# Tuning a nanobody against a tRNA deaminase

The target is tRNA(adenine(34)) deaminase from Mollicutes: MKEFDEILEILIQEAKKALINHDIPVSACIIDQNNNIISLSYNTNQKEKSISNHAEINVVNNVIKKLDNLNLTNYKLISTLEPCQMCYAAISYSKIRDIYYLLDSIKFGITNKYSINDININLVQIKNRKKQEEYHKILNNFFCKKR

The starting nanobody, numbered sequentially along its chain: QVQLQESGGGLVQAGGSLTLSCAVSGLSDYLRQMGWFRQAPGKEREFVAAILTFVDKTYYTDSVKGRFTISRDNAKNTVFLQMNSLKPEDTAVYYCAASEIVPINHDQLNTLPYYWGQGTQVTVSS

Computed backbone of the complex, before any changes:
Amino acid sequence: MKEFDEILEILIQEAKKALINHDIPVSACIIDQNNNIISLSYNTNQKEKSISNHAEINVVNNVIKKLDNLNLTNYKLISTLEPCQMCYAAISYSKIRDIYYLLDSIKFGITNKYSINDININLVQIKNRKKQEEYHKILNNFFCKKR
Amino acid sequence: QVQLQESGGGLVQAGGSLTLSCAVSGLSDYLRQMGWFRQAPGKEREFVAAILTFVDKTYYTDSVKGRFTISRDNAKNTVFLQMNSLKPEDTAVYYCAASEIVPINHDQLNTLPYYWGQGTQVTVSS
């Protein structure tokens, strides 16, 4: 719990970088067994004109390239926003079993849209009200401006 | 491909000040931290300070807190270590280091993959 406070602070700051390219302000990281961040990215969907360039997929692909290994069993993923179905599937192909997120996504989140069977992935919302409120403001501001 | 070049080492009296600099060249956009380690004679290399390249966060080992300040020149890709109130126990070879990894757990910093400079000697006399 307390070790996630510093990671969440970093993730919230990273998510703001997506705003430069009018991307949804989402970020994700992959941490090792010692909770060090080994990959960190933000949403680059608009920046790269790519449907699949979500923060979660960016960090998975980056770690796979760095390790030259498709199997990330010993790593965990932390995201500011609940992964969508596409990102959840990509994460599961990498053998990551632990996924943490700060805010749920009512419209696109995997837990809201579909039943998840037989994957043995531990999908956990991080309980941190202060960080959730801080990030919620950033996300709301983005969607209000887009309207 | 990343190359690190330190400068600014030397001999200084106790209580004095010294500024180390480290120029980073080559393809470096993926680096997440830069920092300094030191190695005193007969001892293992130890973490001194680090700065993240993408957010405003710095880290220091306890023995240098309040005396050393790490900073970065964003335009020149250069990292500085300002060392004030120097003590004889600060005598060491100081190494510039850079990594793709964001250090959250300081206890295992020496096990992370780093790019290393060649080192610069700092000697603090009584």

Nothing here is measured: every structure and every effect on binding is a model's prediction.

## CDR3 and the target strand

V102I with N105T: good idea or bad idea? In the binder's CDR3, V102 packs against target I37 and shares a backbone hydrogen bond with it. N105 rests on target N34 and hydrogen-bonds to N36 through its backbone.

Prediction: bad idea; binding drops. No reliable pose emerges, and this trial cannot separate the two substitutions.

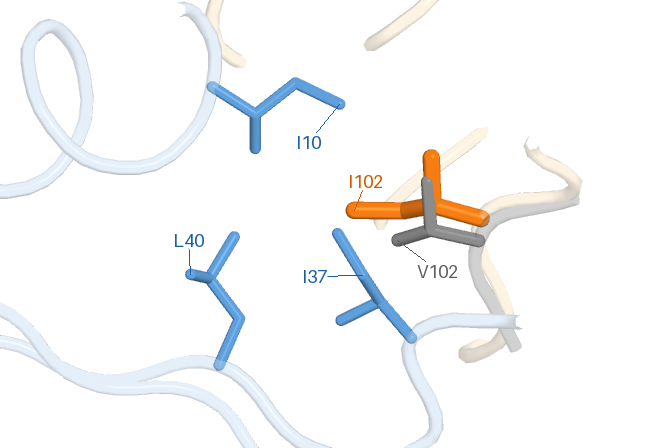
V102I near target I10, I37 and L40, with the old side chain gray, the new one orange and target residues blue. The close-ups each come from a single predicted structure, whose polar contacts are dashed; the text follows the consensus of the predictions, so the two can differ.

Is V102I alone beneficial? It adds one carbon to the valine against target I37.

Prediction: no, it is inconsequential, and the starting design remains the incumbent. Isoleucine keeps the I37 contacts and reaches target L40, while binder I104 picks up target E3. Its tolerance here suggests that N105T hurt the pair.

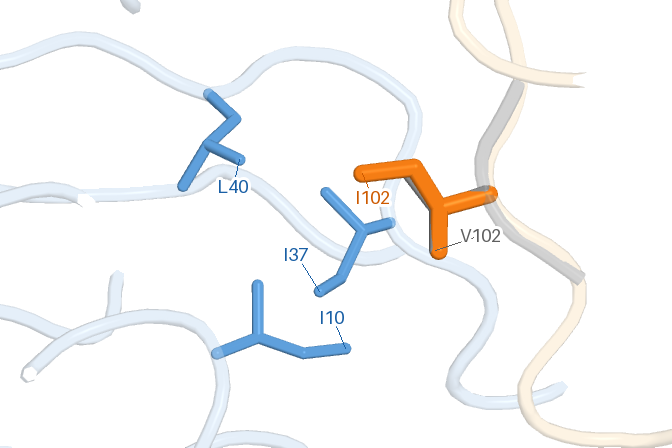
V102I with target I10, I37 and L40.

What is the effect of V102L, at the same spot beside target I37?

Prediction: unfavourable; binding suffers. The complex has no dependable pose. Valine and isoleucine both branch next to the backbone, which may suit strand-like pairing with I37 better than leucine's shape does.

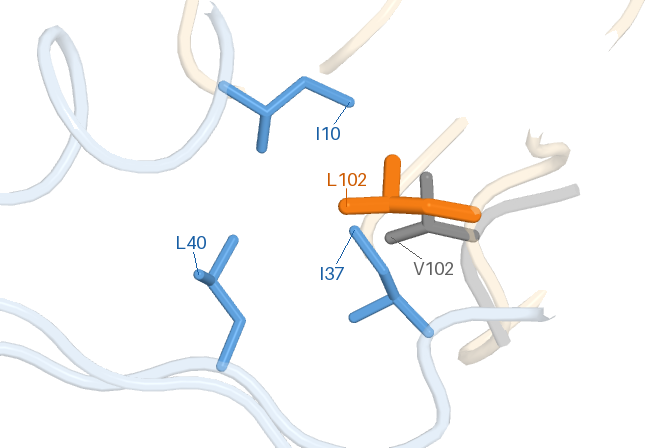
V102L with target I10, I37 and L40.

## CDR2 at the target helix, CDR3 at the target loop

Y59F: good idea or bad idea? This removes the hydroxyl from a CDR2 tyrosine that hydrogen-bonds to target E6.

Prediction: neither, really; binding holds steady and the incumbent stays. Phenylalanine only grazes E6, so the hydrogen bond appears dispensable.

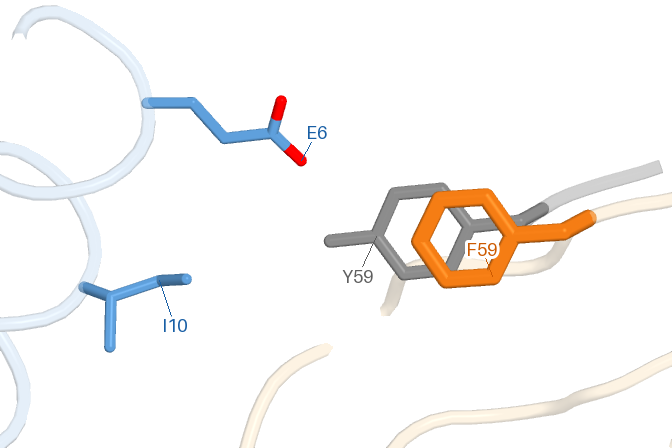
Y59F with target E6 and I10.

Does N105E help engage the target? The binder's asparagine lies against target N34, with its backbone bonded to N36.

Prediction: no, it is detrimental. The model cannot place the binder with confidence. Asparagine readily adopts turn conformations, so its replacement may unsettle CDR3.

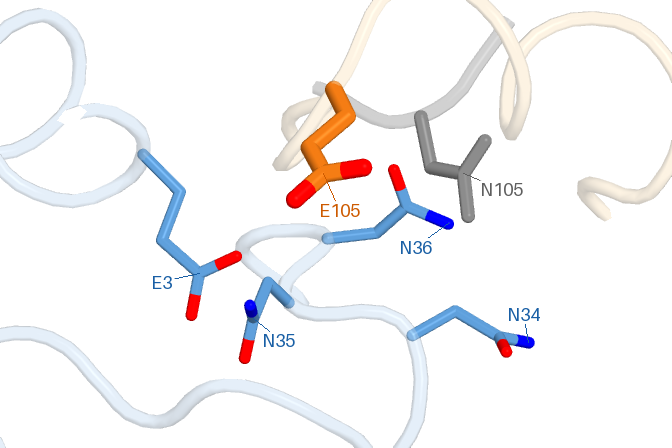
N105E, laid onto the earlier design's pose, with target E3, N34, N35 and N36.

How do D56S and N105H together affect binding? D56 in CDR2 has no lasting target contact, while N105 touches target N34 and N36.

Prediction: unfavourably; binding suffers. The pose is uncertain. Losing N105 is a plausible cause, but D56S is not tested alone.

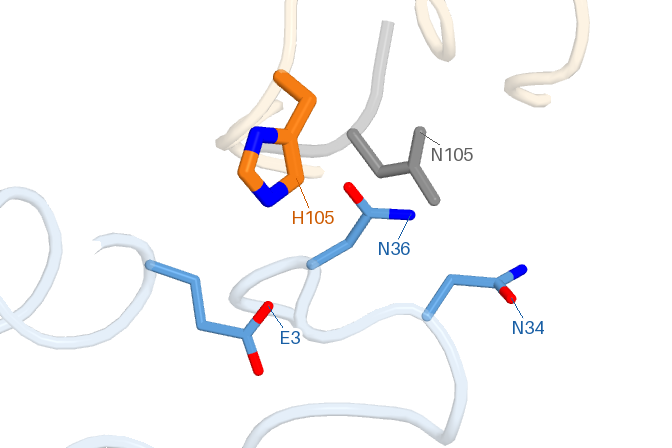
N105H with target E3, N34 and N36.

F54Y: good idea or bad idea? This CDR2 phenylalanine packs against the target's hydrophobic I10 and L40.

Prediction: bad idea; binding drops. No convincing pose is found. The added hydroxyl may demand room or a polar partner that this spot does not offer.

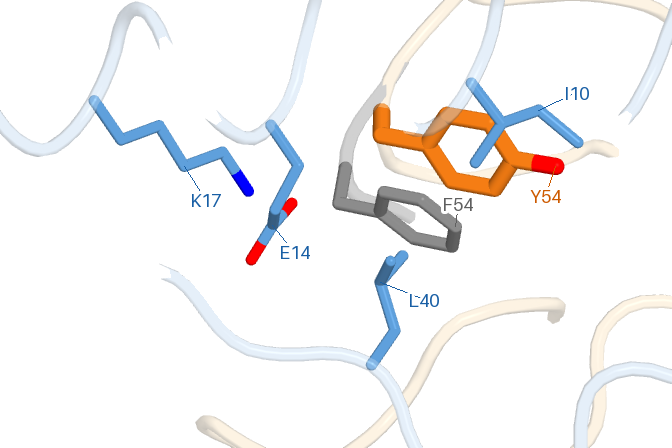
F54Y with target I10, E14, K17 and L40.

Can Y59K be regarded as beneficial? It puts a positive charge in place of the tyrosine bonded to target E6.

Prediction: no, it is detrimental. A salt bridge looks possible on paper, but no trustworthy pose results. Since phenylalanine is tolerated, the aromatic ring may matter more than a polar link to E6.

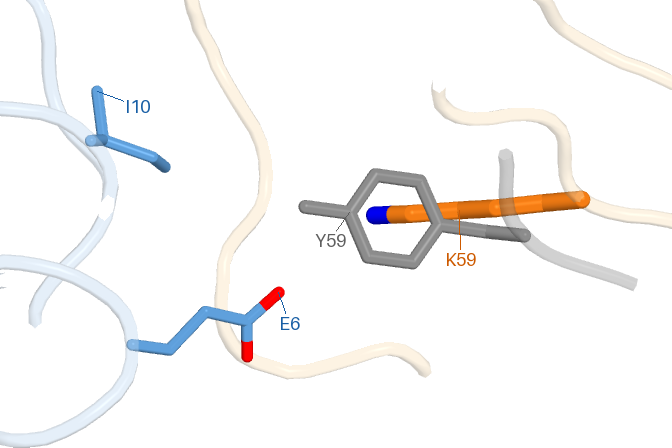
Y59K with target E6 and I10.

What happens when Y59K is paired with N105Q? The original residues touch target E6 and the N34/N36 region, respectively.

Prediction: binding suffers. The binder's placement is again unresolved. Y59K does that by itself, so this trial says little about glutamine.

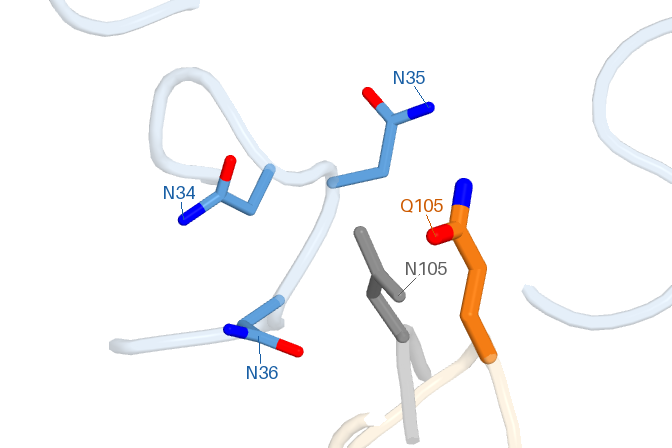
N105Q with target N34, N35 and N36.

K57R with I101P: good idea or bad idea? K57 in CDR2 packs on target E6 and forms a salt bridge with E9. I101 in CDR3 leans on target I38.

Prediction: bad idea; binding drops. There is no settled pose to inspect. Proline could distort the backbone beside V102, or arginine could fit poorly; neither is isolated.

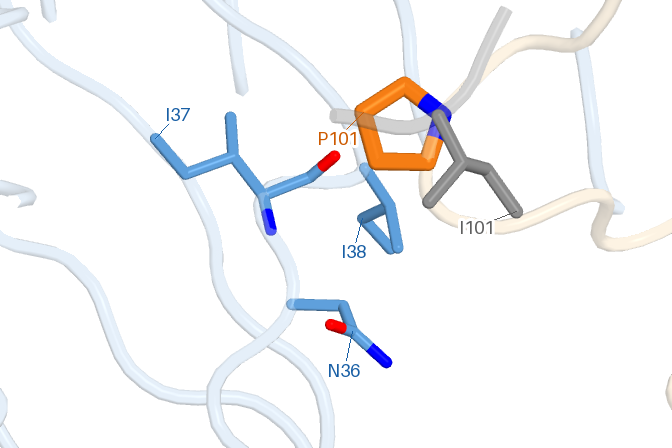
I101P, laid onto the earlier design's pose, with target N36, I37 and I38.

Is F54V beneficial? A small branched side chain replaces the ring lying on target I10 and L40.

Prediction: yes, by a large margin, and this variant becomes the incumbent. V54 keeps I10 and trades L40 for E14, while binder V55 also reaches I10. Binder K57 and N105 stop packing on target E6 and N34, respectively. Taken with the tyrosine result, this suggests that a smaller residue lets CDR2 sit better against the helix.

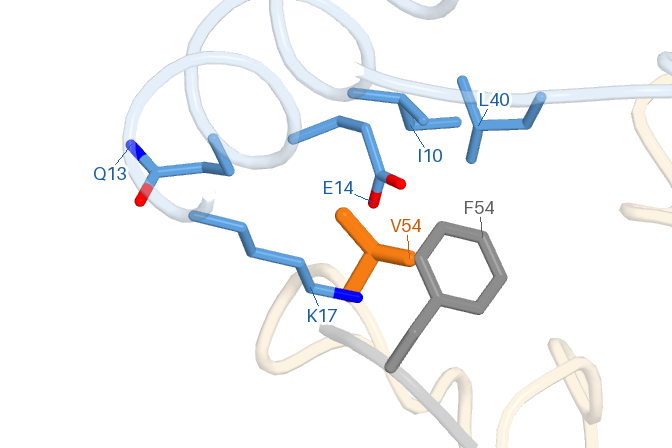
F54V with target I10, Q13, E14, K17 and L40.

What does N105Y do to binding? In the incumbent, N105's remaining contact is its backbone hydrogen bond to target N36.

Prediction: the effect is unfavourable. Tyrosine only brushes target N34 and N35, and both it and binder I104 lose their backbone bonds to N36. Every variant lacking N105 fares worse, consistent with asparagine shaping the loop.

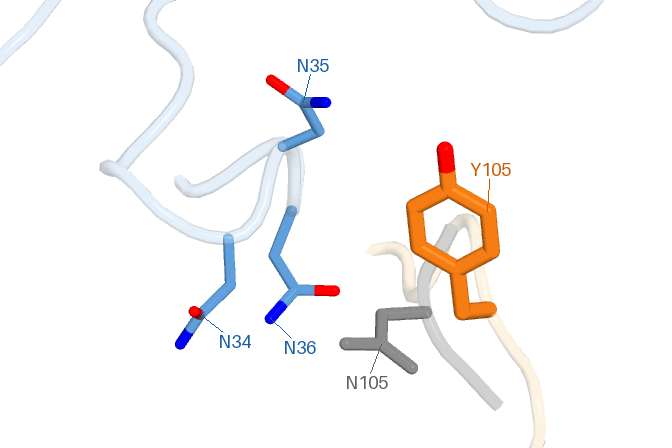
N105Y with target N34, N35 and N36.

Q108N: good idea or bad idea? This shortens a CDR3 glutamine that packs on target N34 and hydrogen-bonds to N34 and N36.

Prediction: good idea; affinity rises, and Q108N joins F54V in the incumbent. N108 makes no persistent target contact, so the contacts do not explain the gain. Exposed hydrogen bonds compete with water and may have been worth little.

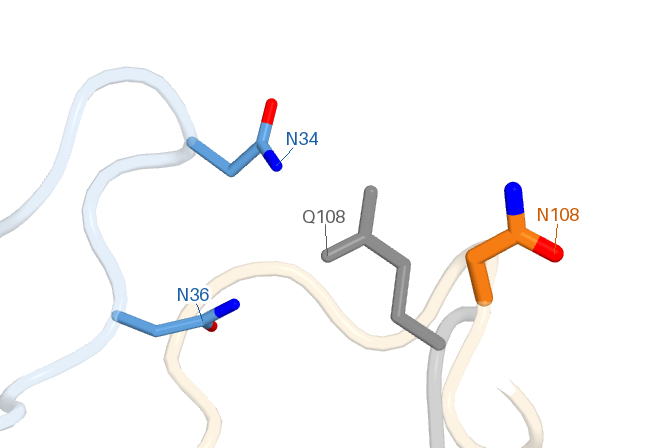
Q108N with target N34 and N36.

## The surface around I10, I37 and I38

Can L52I with V102I be regarded as beneficial? L52 in CDR2 only skims target I10, while V102 packs and pairs backbones with target I37.

Prediction: yes, it is beneficial, and both substitutions enter the incumbent. I102 keeps its hold on I37 and adds I10, while I52 lightly touches target E6. Binder V54 gains target Q13, and I104 gives up its backbone bond to N36. Fuller packing between helix and strand may help, but V102I alone was neutral in the starting design, so neither substitution can claim the credit.

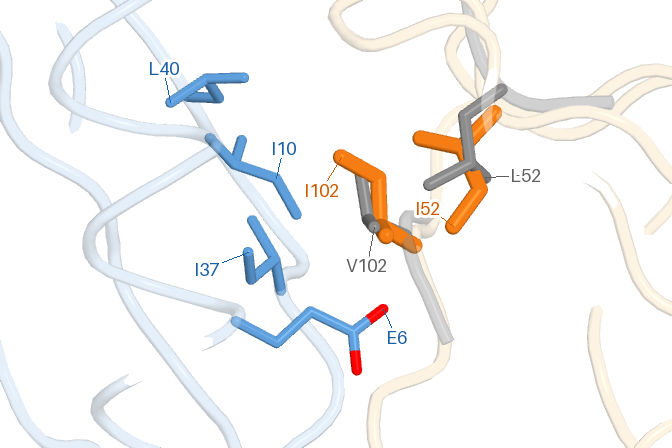
V102I and L52I with target E6, I10, I37 and L40.

How does I101S affect binding? The incumbent's I101 packs against target N36 and I38.

Prediction: unfavourably; binding suffers. Serine makes only glancing contact with target I37 and I38, although binder L112 now reaches N36. A small polar side chain probably leaves the hydrophobic I38 poorly covered.

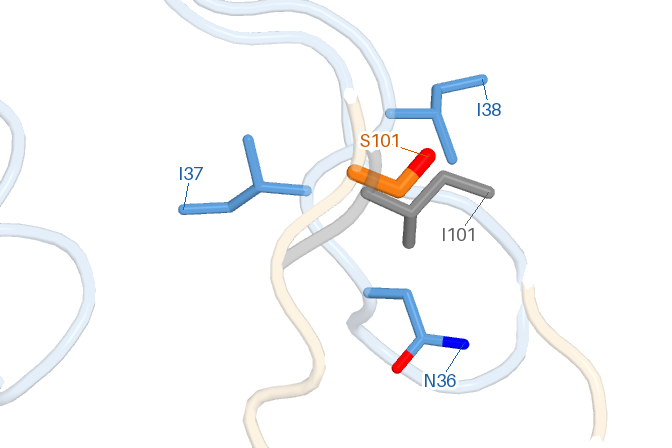
I101S with target N36, I37 and I38.

V55T with I104L: good idea or bad idea? Binder V55 lies on target E9, I10 and Q13, while I104 nestles among target E3, E6, I7, N35 and I37.

Prediction: neither, really; binding holds steady and the incumbent stays. T55 loses Q13, and L104 loses E3 but gains a backbone hydrogen bond with N35. Similar-sized replacements seem to preserve most of the packing, though opposing effects could be cancelling.

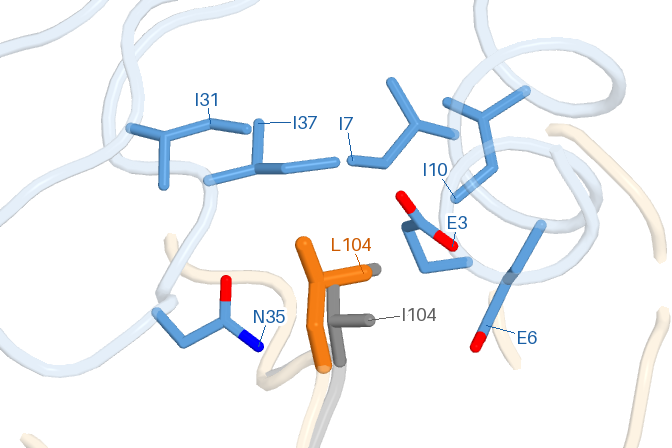
I104L with target E3, E6, I7, I10, I31, N35 and I37.

## What the target wants from a binder

The best design overall carries L52I, F54V, V102I and Q108N: QVQLQESGGGLVQAGGSLTLSCAVSGLSDYLRQMGWFRQAPGKEREFVAAIITVVDKTYYTDSVKGRFTISRDNAKNTVFLQMNSLKPEDTAVYYCAASEIIPINHDNLNTLPYYWGQGTQVTVSS

It is predicted to bind far better than the start, with moderate confidence in the modelled interface.

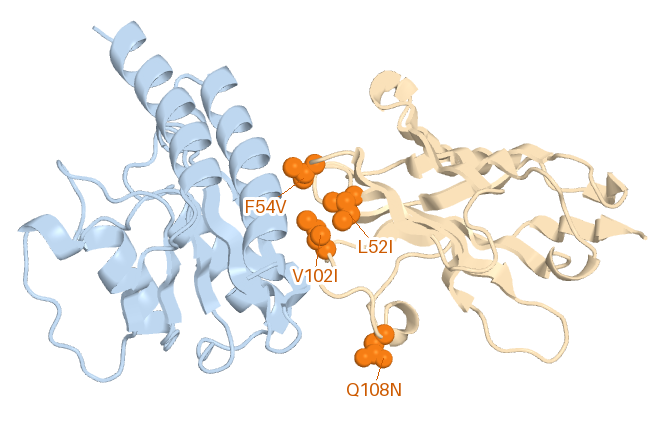
The final complex, target pale blue and binder pale orange, with side chains that differ from the start as orange spheres.

The predictions favor hydrophobic packing across the target's helix and strand. In CDR3, position 101 suits a nonpolar side chain over target I38. Position 102 suits isoleucine or valine, with its backbone paired to target I37, and 104 suits a branched hydrophobe beside target I7 and I37. In CDR2, compact residues at 54 and 55 follow the helix along target E9, I10 and Q13, with valine at 54 giving the largest predicted gain.

Around this core, binder R32, K57 and E100 form modelled salt bridges with target E14, E9 and K66, respectively, though none is tested alone. The predictions also favor an aromatic ring at 59, asparagine at 105 and the shorter asparagine at 108, even though none of these makes a firm contact in the final model.

They argue against aromatic bulk at 54, lysine at 59, serine at 101, leucine at 102 and replacing N105. On this surface, side-chain shape appears to count for more than exposed hydrogen bonds.